Student: The target is a bacterial universal stress protein: MKILVAIDQSGYSQKALECAVAKALSEKAELFIVSVNEQLYEYAEFAVGVDIEDKFTTMAHEIVDKAVAYAKGKGVAAHGELLKSHSAAGTVIDFAKDKGVDLIVVGSRGRGAIERFLLGSVATKIVTHATCSVLVVR

The starting nanobody, numbered sequentially along its chain, is: EVQLLESGGGEVQPGGSLRLSCAASGFTFSSYFMHWYRQAPGKQREWVSQINQYGDTYYAESVKGRFTISRDNAKNTLYLQMSSLRAEDTAVYYCARERKFYGFPDVWGQGTLVTVKP

Predicted complex (target, then binder):
């Protein structure tokens, strides 16, 4: 079984990460921890195969590394992946398909009771287009 | 051979409209995320818009509300409908194919010039 959890720079994906790690441990599943950097491609010269270190690239690497370390501390050797696109949801879905992922785990980005019917735009698009099961963690 | 060929550029007055087209060949167009970029004289080539394979669209803040990216997968064609054009939109516009998961374009067209006259 293969599980993918999508995490973002906001840090509100922690519950999704914890859920995905617990499921991977209990099911002895392979775990992919994925973050999509959406802010790397404003200027083509800086994207020409030479990865210019910037604040957002550094932060995205740190978020993935911390999540992998968290999983390791719980006994799960996860694959950390930093992906790049303006389309986070589309990229997560395509990566899940490419790896043969059985379950995508995402945070809802819930805003509490006042906005109880709002899913974040990324979670909504993943639920809509994914070809595997999706678990939305509140 | 993977090729992207832009057309539809030209001169327009401020407030005018143009529709750019990009004919794609040599690859499975429908499976790739596609972009428009532009480069004004003396400036860096900058991102304008992206469309993913599911039809979701994304725009640079400078063009949001004025430009519309679309695709016709049956015709292997990418479009950019530009409206409310301004002098700062003067640039060579490039069609580009996104390298999967990497986000950076791996194939570029030759570009089509859009000039917005004062």
């Amino acid at each position: 079984m293969k599980i993918l959890v999508a995490i973002d720079q906001s840090g509100y994906s922690q519950k999704a990460l914890e859920c995905a790690v617990a499921k991977a441990l209990s099911e002895k599943a392979e775990l992919f921890i994925v973050s999509v950097n959406e802010q790397l491609y404003e200027y083509a010269e800086f994207a020409v195969g030479v990865d210019i270190e910037d604040k957002f690239t550094t932060m995205a690497h740190e978020i993935v590394d911390k999540a992998v370390a968290y999983a390791k501390g719980k006994g799960v050797a996860a694959h950390g992946e930093l992906l790049k696109s303006h389309s986070a949801a589309g990229t997560v879905i395509d990566f899940a398909k490419d790896k043969g992922v059985d379950l995508i785990v995402v945070g809802s980005r819930g805003r509490g009771a006042i906005e109880r019917f709002l899913l974040g735009s990324v979670a909504t698009k993943i639920v809509t287009h994914a070809t595997c099961s999706v678990l939305v963690v509140r | 051979e993977v090729q992207l060929l832009e057309s539809g550029g030209g001169e327009v007055q401020p407030g005018g409209s143009l529709r750019l087209s990009c004919a794609a060949s040599g690859f499975t167009f429908s499976s790739y995320f596609m972009h428009w970029y532009r480069q004004a004289p003396g400036k860096q080539r900058e991102w304008v818009s992206q469309i993913n394979q599911y039809g979701d669209t994304y725009y640079a803040e400078s063009v949001k509300g004025r430009f519309t990216i679309s695709r016709d997968n049956a015709k292997n064609t990418l479009y950019l409908q530009m409206s409310s054009l301004r002098a700062e939109d003067t640039a060579v516009y490039y069609c580009a194919r996104e390298r999967k998961f990497y986000g950076f374009p791996d194939v570029w067209g030759q570009g089509t010039l859009v000039t917005v006259k004062p």

Tutor: Every structure and every effect on binding here is a computational prediction, not a measurement.

Student: The binder's Asn52, in CDR2, hydrogen-bonds to the target's Ser87. Is binding lower or higher after mutating asparagine 52 to serine?

Tutor: Much lower, by prediction, so the starting design remains the baseline. The variant cannot be placed reliably on the target, leaving no contacts to read. Serine can form hydrogen bonds, but it may be too short to reach Ser87.

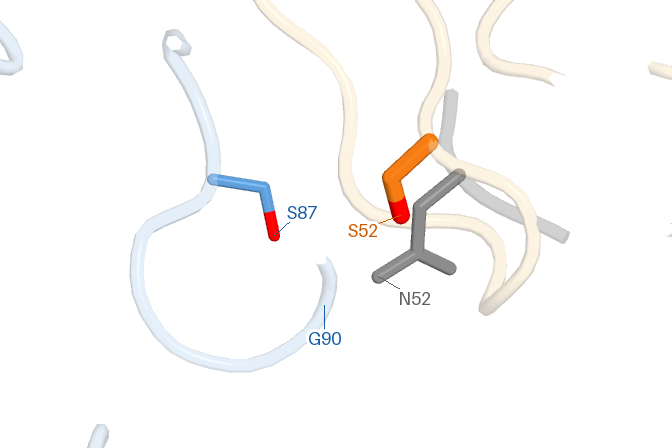
Asparagine 52 to serine, with the old side chain in gray, the new one in orange, and target residues Ser87 and Gly90 in blue. Throughout, dashed lines are the polar contacts of just the one model drawn; the text goes by what most predictions agree on, which may be fewer bonds.

Student: Before I put asparagine 52 to aspartate on the order sheet, tell me: does changing that same partner of Ser87 hurt binding?

Tutor: No, it is predicted to help, and this variant becomes the baseline. Asp52 keeps the hydrogen bond and also rests against Ser87, while the binder's Asp56 gains a salt bridge to the target's Lys125. Aspartate has asparagine's length, and its charge probably makes it a stronger hydrogen-bond acceptor.

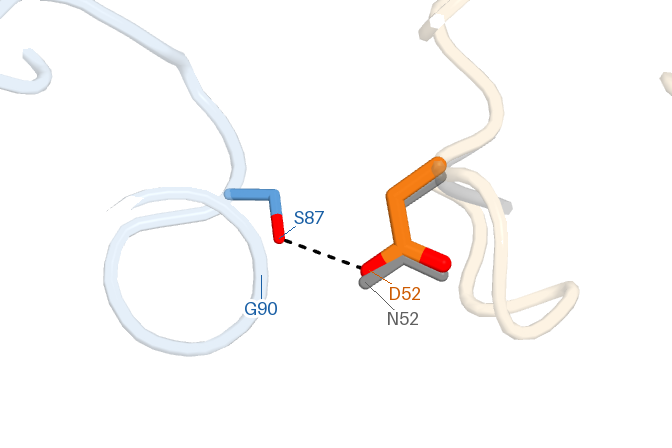
Asparagine 52 to aspartate, beside the target's Ser87 and Gly90.

Student: In CDR1, the binder's Phe33 lies against Gly90 and Thr91 on a target helix. Is binding better after phenylalanine 33 to leucine, or not?

Tutor: Not better. It is predicted to be worse, so Phe33 stays. Leu33 touches the target's His86 instead. Other contacts shift: the binder's Glu98 gains hydrogen bonding to His86, for example, while its Gln50 loses a bond to the target's Ser85. A flat ring probably covers this helix better than a smaller, branched side chain.

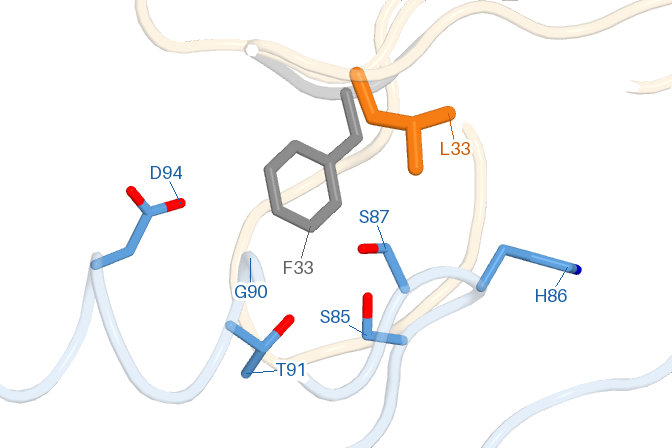
Phenylalanine 33 to leucine, with target residues including His86, Gly90 and Thr91.

Student: The binder's Gly103, in CDR3, makes a backbone-to-backbone hydrogen bond with Lys84 on a target strand. Glycine 103 to glutamine: good idea or bad idea for binding?

Tutor: Bad idea; predicted binding drops sharply, and the baseline keeps glycine. Gln103 touches Lys84, but the backbone bond is gone. Glycine allows close approach and unusual backbone angles, and this pairing may need either.

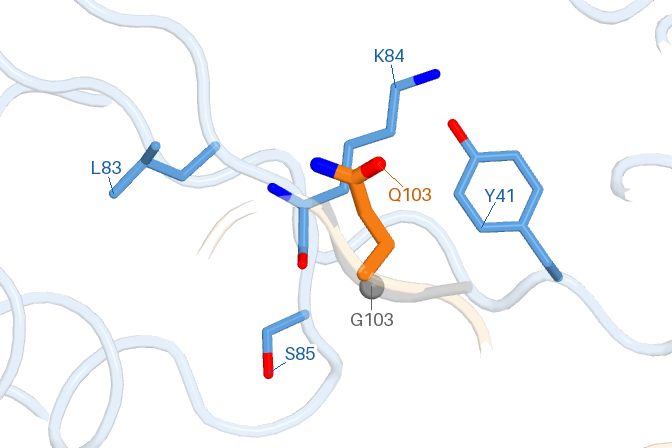
Glycine 103 to glutamine, among the target's Tyr41, Leu83, Lys84 and Ser85.

Student: Ser31, in the binder's CDR1, only grazes the target's Asp94. Does serine 31 to asparagine make binding lower or higher?

Tutor: Neither; the prediction is essentially the same, and Ser31 is retained. Asn31 is just as marginal a neighbor of Asp94, which suggests the position is too peripheral for this swap to matter.

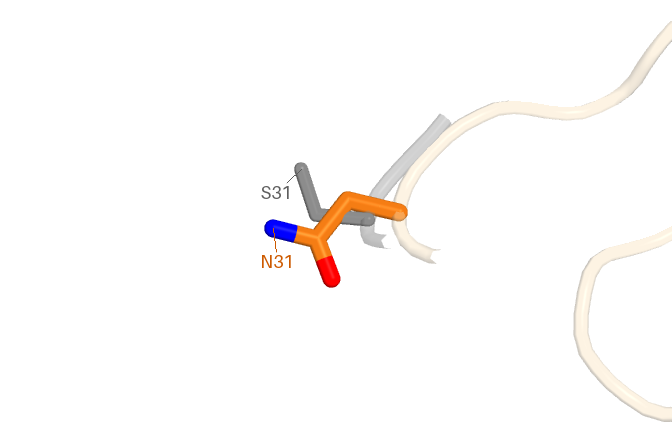
Serine 31 to asparagine, with no target residue near enough to be drawn.

Student: The binder's Tyr54, in CDR2, leans on the target's helical residues Ile93 and His129. Before I order tyrosine 54 to aspartate, does it hurt binding?

Tutor: Yes, predicted binding suffers badly, so the baseline stands. No dependable bound arrangement emerges. A short, charged side chain is presumably a poor substitute for a broad ring against hydrophobic Ile93, and the target's nearby Asp94 may repel it.

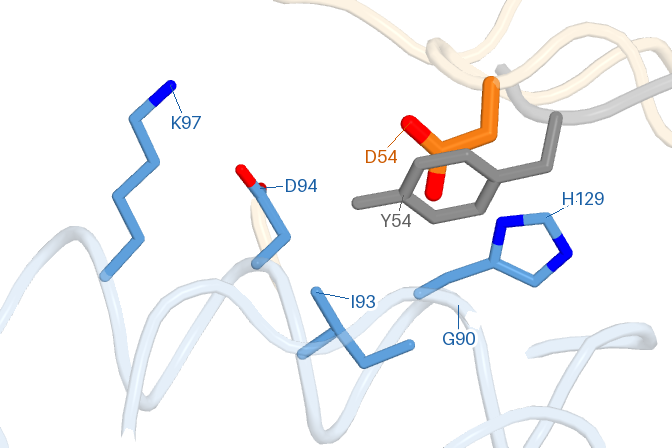
Tyrosine 54 to aspartate, with target residues including Ile93, Asp94 and His129.

Student: At that same contact with Ile93 and His129, is binding better after tyrosine 54 to phenylalanine, or not?

Tutor: Not better; it is computed to be about unchanged, and Tyr54 stays. Phe54 meets both target residues as tyrosine does. In this baseline the ring seems to do the work, with little help from the hydroxyl.

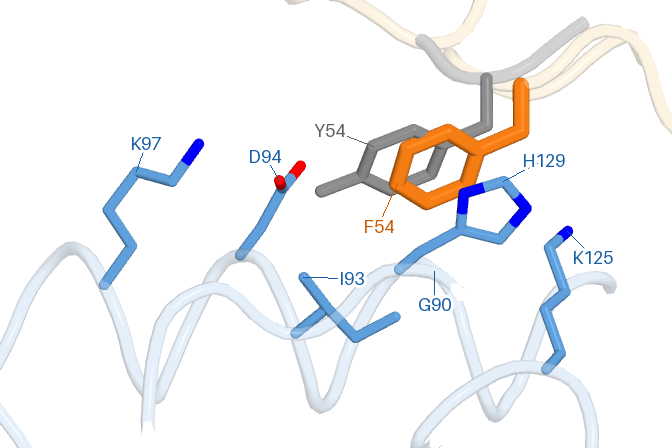
Tyrosine 54 to phenylalanine, with Ile93, His129 and neighboring target residues.

Student: Back to the binder's Phe33, over the target's Gly90 and Thr91. Phenylalanine 33 to threonine: good idea or bad?

Tutor: Bad idea; modelled binding falls steeply, and the mutation is dropped. The complex is too uncertain to assign contacts. Threonine is smaller and more polar than leucine, so both results fit a need for a broad hydrophobic surface over the space that Gly90 leaves open.

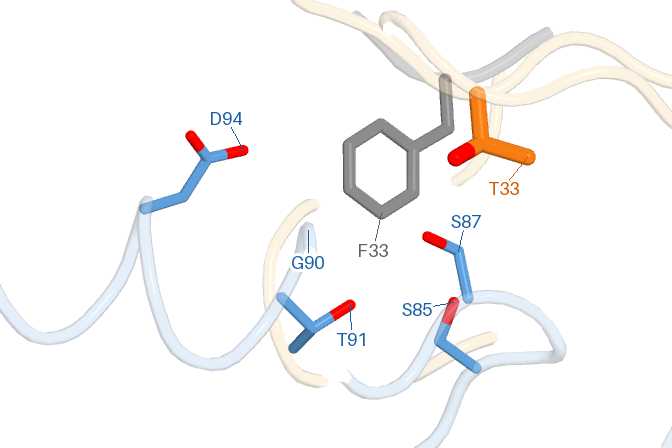
Phenylalanine 33 to threonine, with target residues including Ser87, Gly90 and Thr91.

Student: The binder's Gly103 pairs with the backbone of the target's Lys84. Is binding lower or higher after a smaller change, glycine 103 to alanine?

Tutor: Far lower in the prediction, so glycine remains. Ala103 keeps the backbone bond and touches the target's Tyr41, Lys84 and Ser85. Elsewhere, the binder's Phe33 gains contact with the target's Ser87, while Phe101 in CDR3 loses the target's Leu83. These contacts hardly explain so large a drop. Perhaps even a methyl group strains the loop.

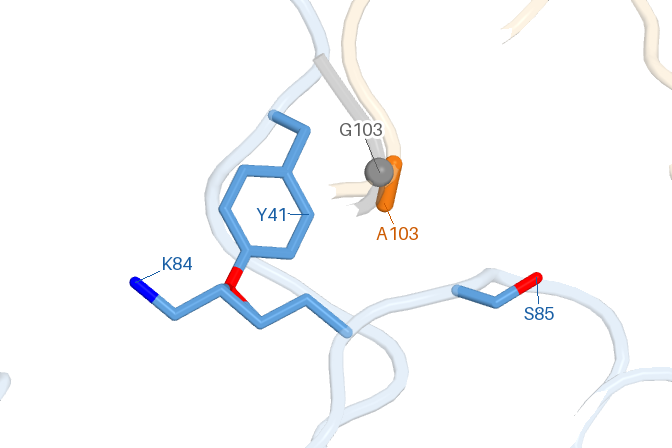
Glycine 103 to alanine, beside the target's Tyr41, Lys84 and Ser85.

Student: Suppose I order tyrosine 54 to arginine, replacing the ring that meets the target's Ile93 and His129. Does that hurt binding?

Tutor: Yes, binding is expected to suffer greatly, and Tyr54 is kept. Arg54 touches and hydrogen-bonds to His129 but gives up Ile93. The binder's Glu98 also loses its bond to the target's Ser85, and Phe101 again leaves Leu83. With phenylalanine tolerated and both charged residues disfavored, this patch appears to want an aromatic ring.

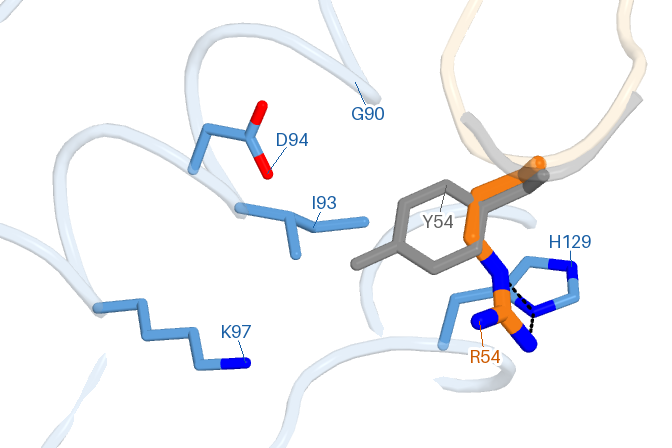
Tyrosine 54 to arginine, with target residues including Ile93, Lys97 and His129.

Student: In the baseline, Phe104 in the binder's CDR3 has no consistent contact with the target. Is binding better after phenylalanine 104 to tyrosine, or not?

Tutor: Better, yes, by prediction, and Tyr104 joins Asp52 in the baseline. It settles against Leu40 in a target loop and hydrogen-bonds to the backbone of neighboring Tyr41. The added hydroxyl probably anchors a ring that is otherwise loosely held.

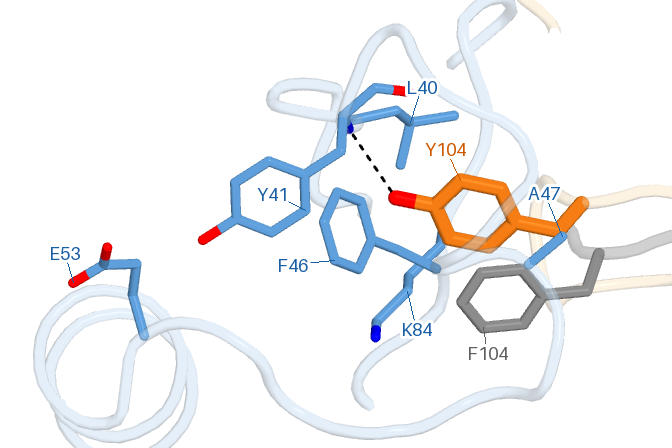
Phenylalanine 104 to tyrosine, with target residues including Leu40, Tyr41 and Ala47.

Student: Also in CDR3, the binder's Tyr102 just brushes the target's Lys84. Tyrosine 102 to threonine: good or bad for binding?

Tutor: Neither, really. Predicted binding holds steady, and the mutation is not carried forward. Thr102 also just brushes Lys84, and the binder's Glu98 loses its bond to the target's Ser85 at no evident cost. This ring seems to contribute little to the interface.

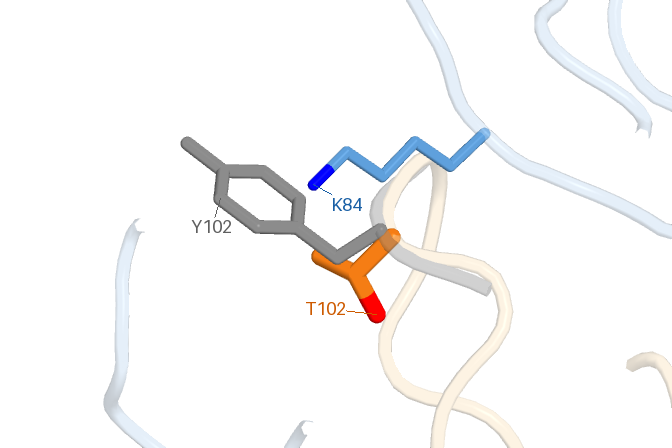
Tyrosine 102 to threonine, near the target's Lys84.

Student: The binder's Tyr104 now engages the target's Leu40 and the backbone of Tyr41. Is binding lower or higher after tyrosine 104 to arginine?

Tutor: Lower, as modelled, so tyrosine stays. Arg104 only skims Tyr41, and Arg45 in the binder's framework loses both its packing and its backbone bond with the target's Ala44. Flexible arginine probably holds this target loop less well than a rigid ring tipped with a hydroxyl.

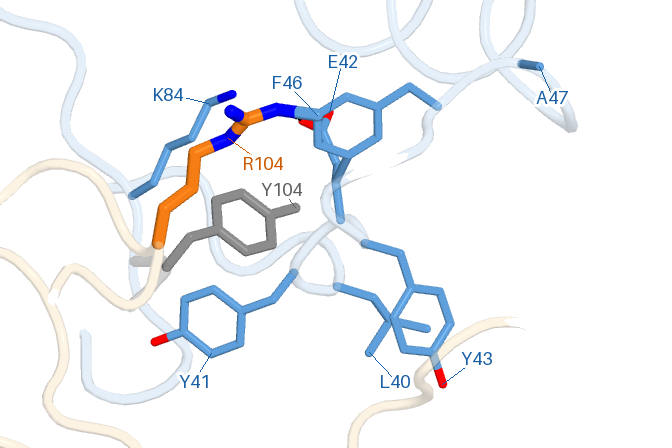
Tyrosine 104 to arginine, with Leu40, Tyr41 and surrounding target residues.

Student: The binder's Asp52 touches and hydrogen-bonds to the target's Ser87. Before aspartate 52 to glutamate goes on the order sheet, does it hurt binding?

Tutor: Yes, predicted binding suffers severely, and Asp52 stays. The variant has no trustworthy placement on the target. Glutamate keeps the charge but adds a methylene group. Since the shorter serine also fares poorly, the site likely needs the reach that asparagine and aspartate share.

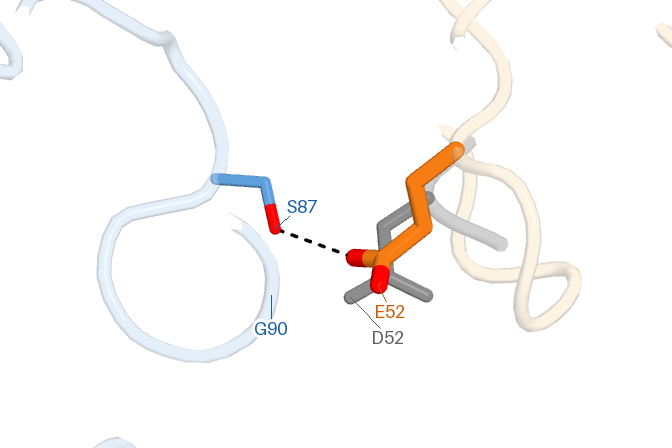
Aspartate 52 to glutamate, beside the target's Ser87 and Gly90.

Student: Returning to the binder's contact with Leu40 and Tyr41 of the target, is binding better after tyrosine 104 to isoleucine, or not?

Tutor: No, it is computed to be worse, and the baseline is unchanged. Ile104 makes no lasting target contact, and the binder's Glu98 loses its bond to the target's Ser85. Hydrophobicity alone seems insufficient: like phenylalanine, isoleucine has no side-chain donor for the Tyr41 backbone.

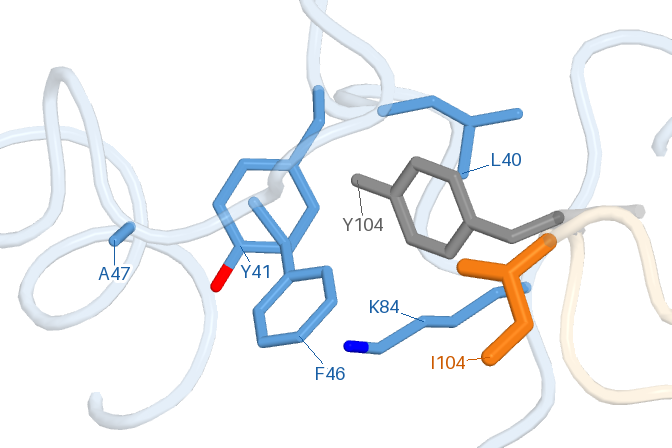
Tyrosine 104 to isoleucine, with target residues including Leu40, Tyr41 and Phe46.

Student: The binder's Gln53, in CDR2, hydrogen-bonds to Asp94 on a target helix. Glutamine 53 to serine: good idea or bad idea?

Tutor: Good idea; predicted affinity rises, and Ser53 enters the baseline. Serine itself scarcely reaches Asp94, but the binder's Tyr54 now lies against that residue and hydrogen-bonds to it. The smaller side chain may make room for its neighbor to take over the contact.

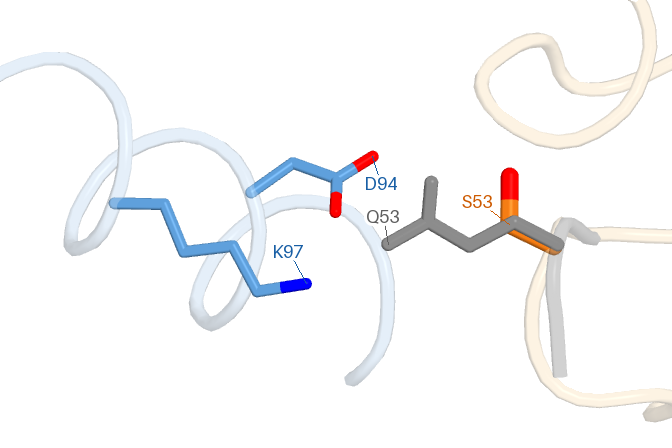
Glutamine 53 to serine, near the target's Asp94 and Lys97.

Student: Which variant ranks highest overall?

Tutor: The one combining asparagine 52 to aspartate, glutamine 53 to serine and phenylalanine 104 to tyrosine. It is predicted to bind far better than the start, with a confidently modelled interface. Its sequence is: EVQLLESGGGEVQPGGSLRLSCAASGFTFSSYFMHWYRQAPGKQREWVSQIDSYGDTYYAESVKGRFTISRDNAKNTLYLQMSSLRAEDTAVYYCARERKFYGYPDVWGQGTLVTVKP

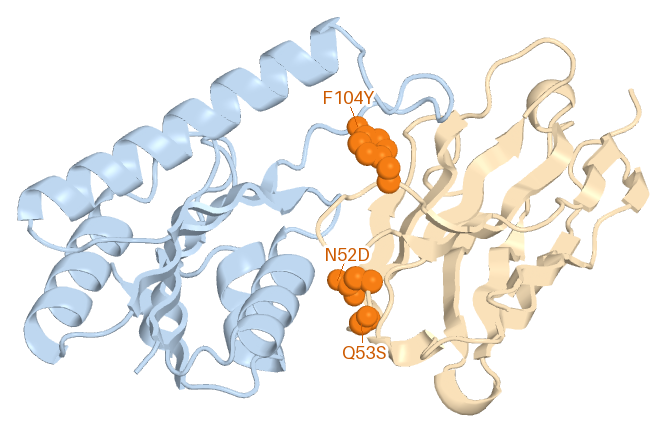
The whole final complex, with the target in pale blue, the binder in pale orange, and the side chains that differ from the start as orange spheres.

Student: So what does this target want from a binder?

Tutor: Against its helices, the predictions favor aromatic rings: the binder's Phe33 over the target's Gly90 and Thr91, and its Tyr54 against Ile93 and His129, with a small serine at 53 alongside. They favor aspartate at binder position 52 for the target's Ser87, while the binder's Asp56 pairs with the target's Lys125.

Along the target strand, they favor glycine at binder position 103, which joins Phe101 in bonding to the backbone of the target's Lys84. For the target loop at Leu40 and Tyr41, they favor tyrosine at 104, offering both a ring and a hydroxyl. The binder's framework residues Arg45 and Trp47 make backbone bonds farther along that loop, though no variant tests them.

The predictions argue against adding a side chain at 103, changing the reach at 52, trading the ring at 54 for a charge, or removing the rings at 33 and 104. The swaps at the peripheral positions 31 and 102 are expected to matter little.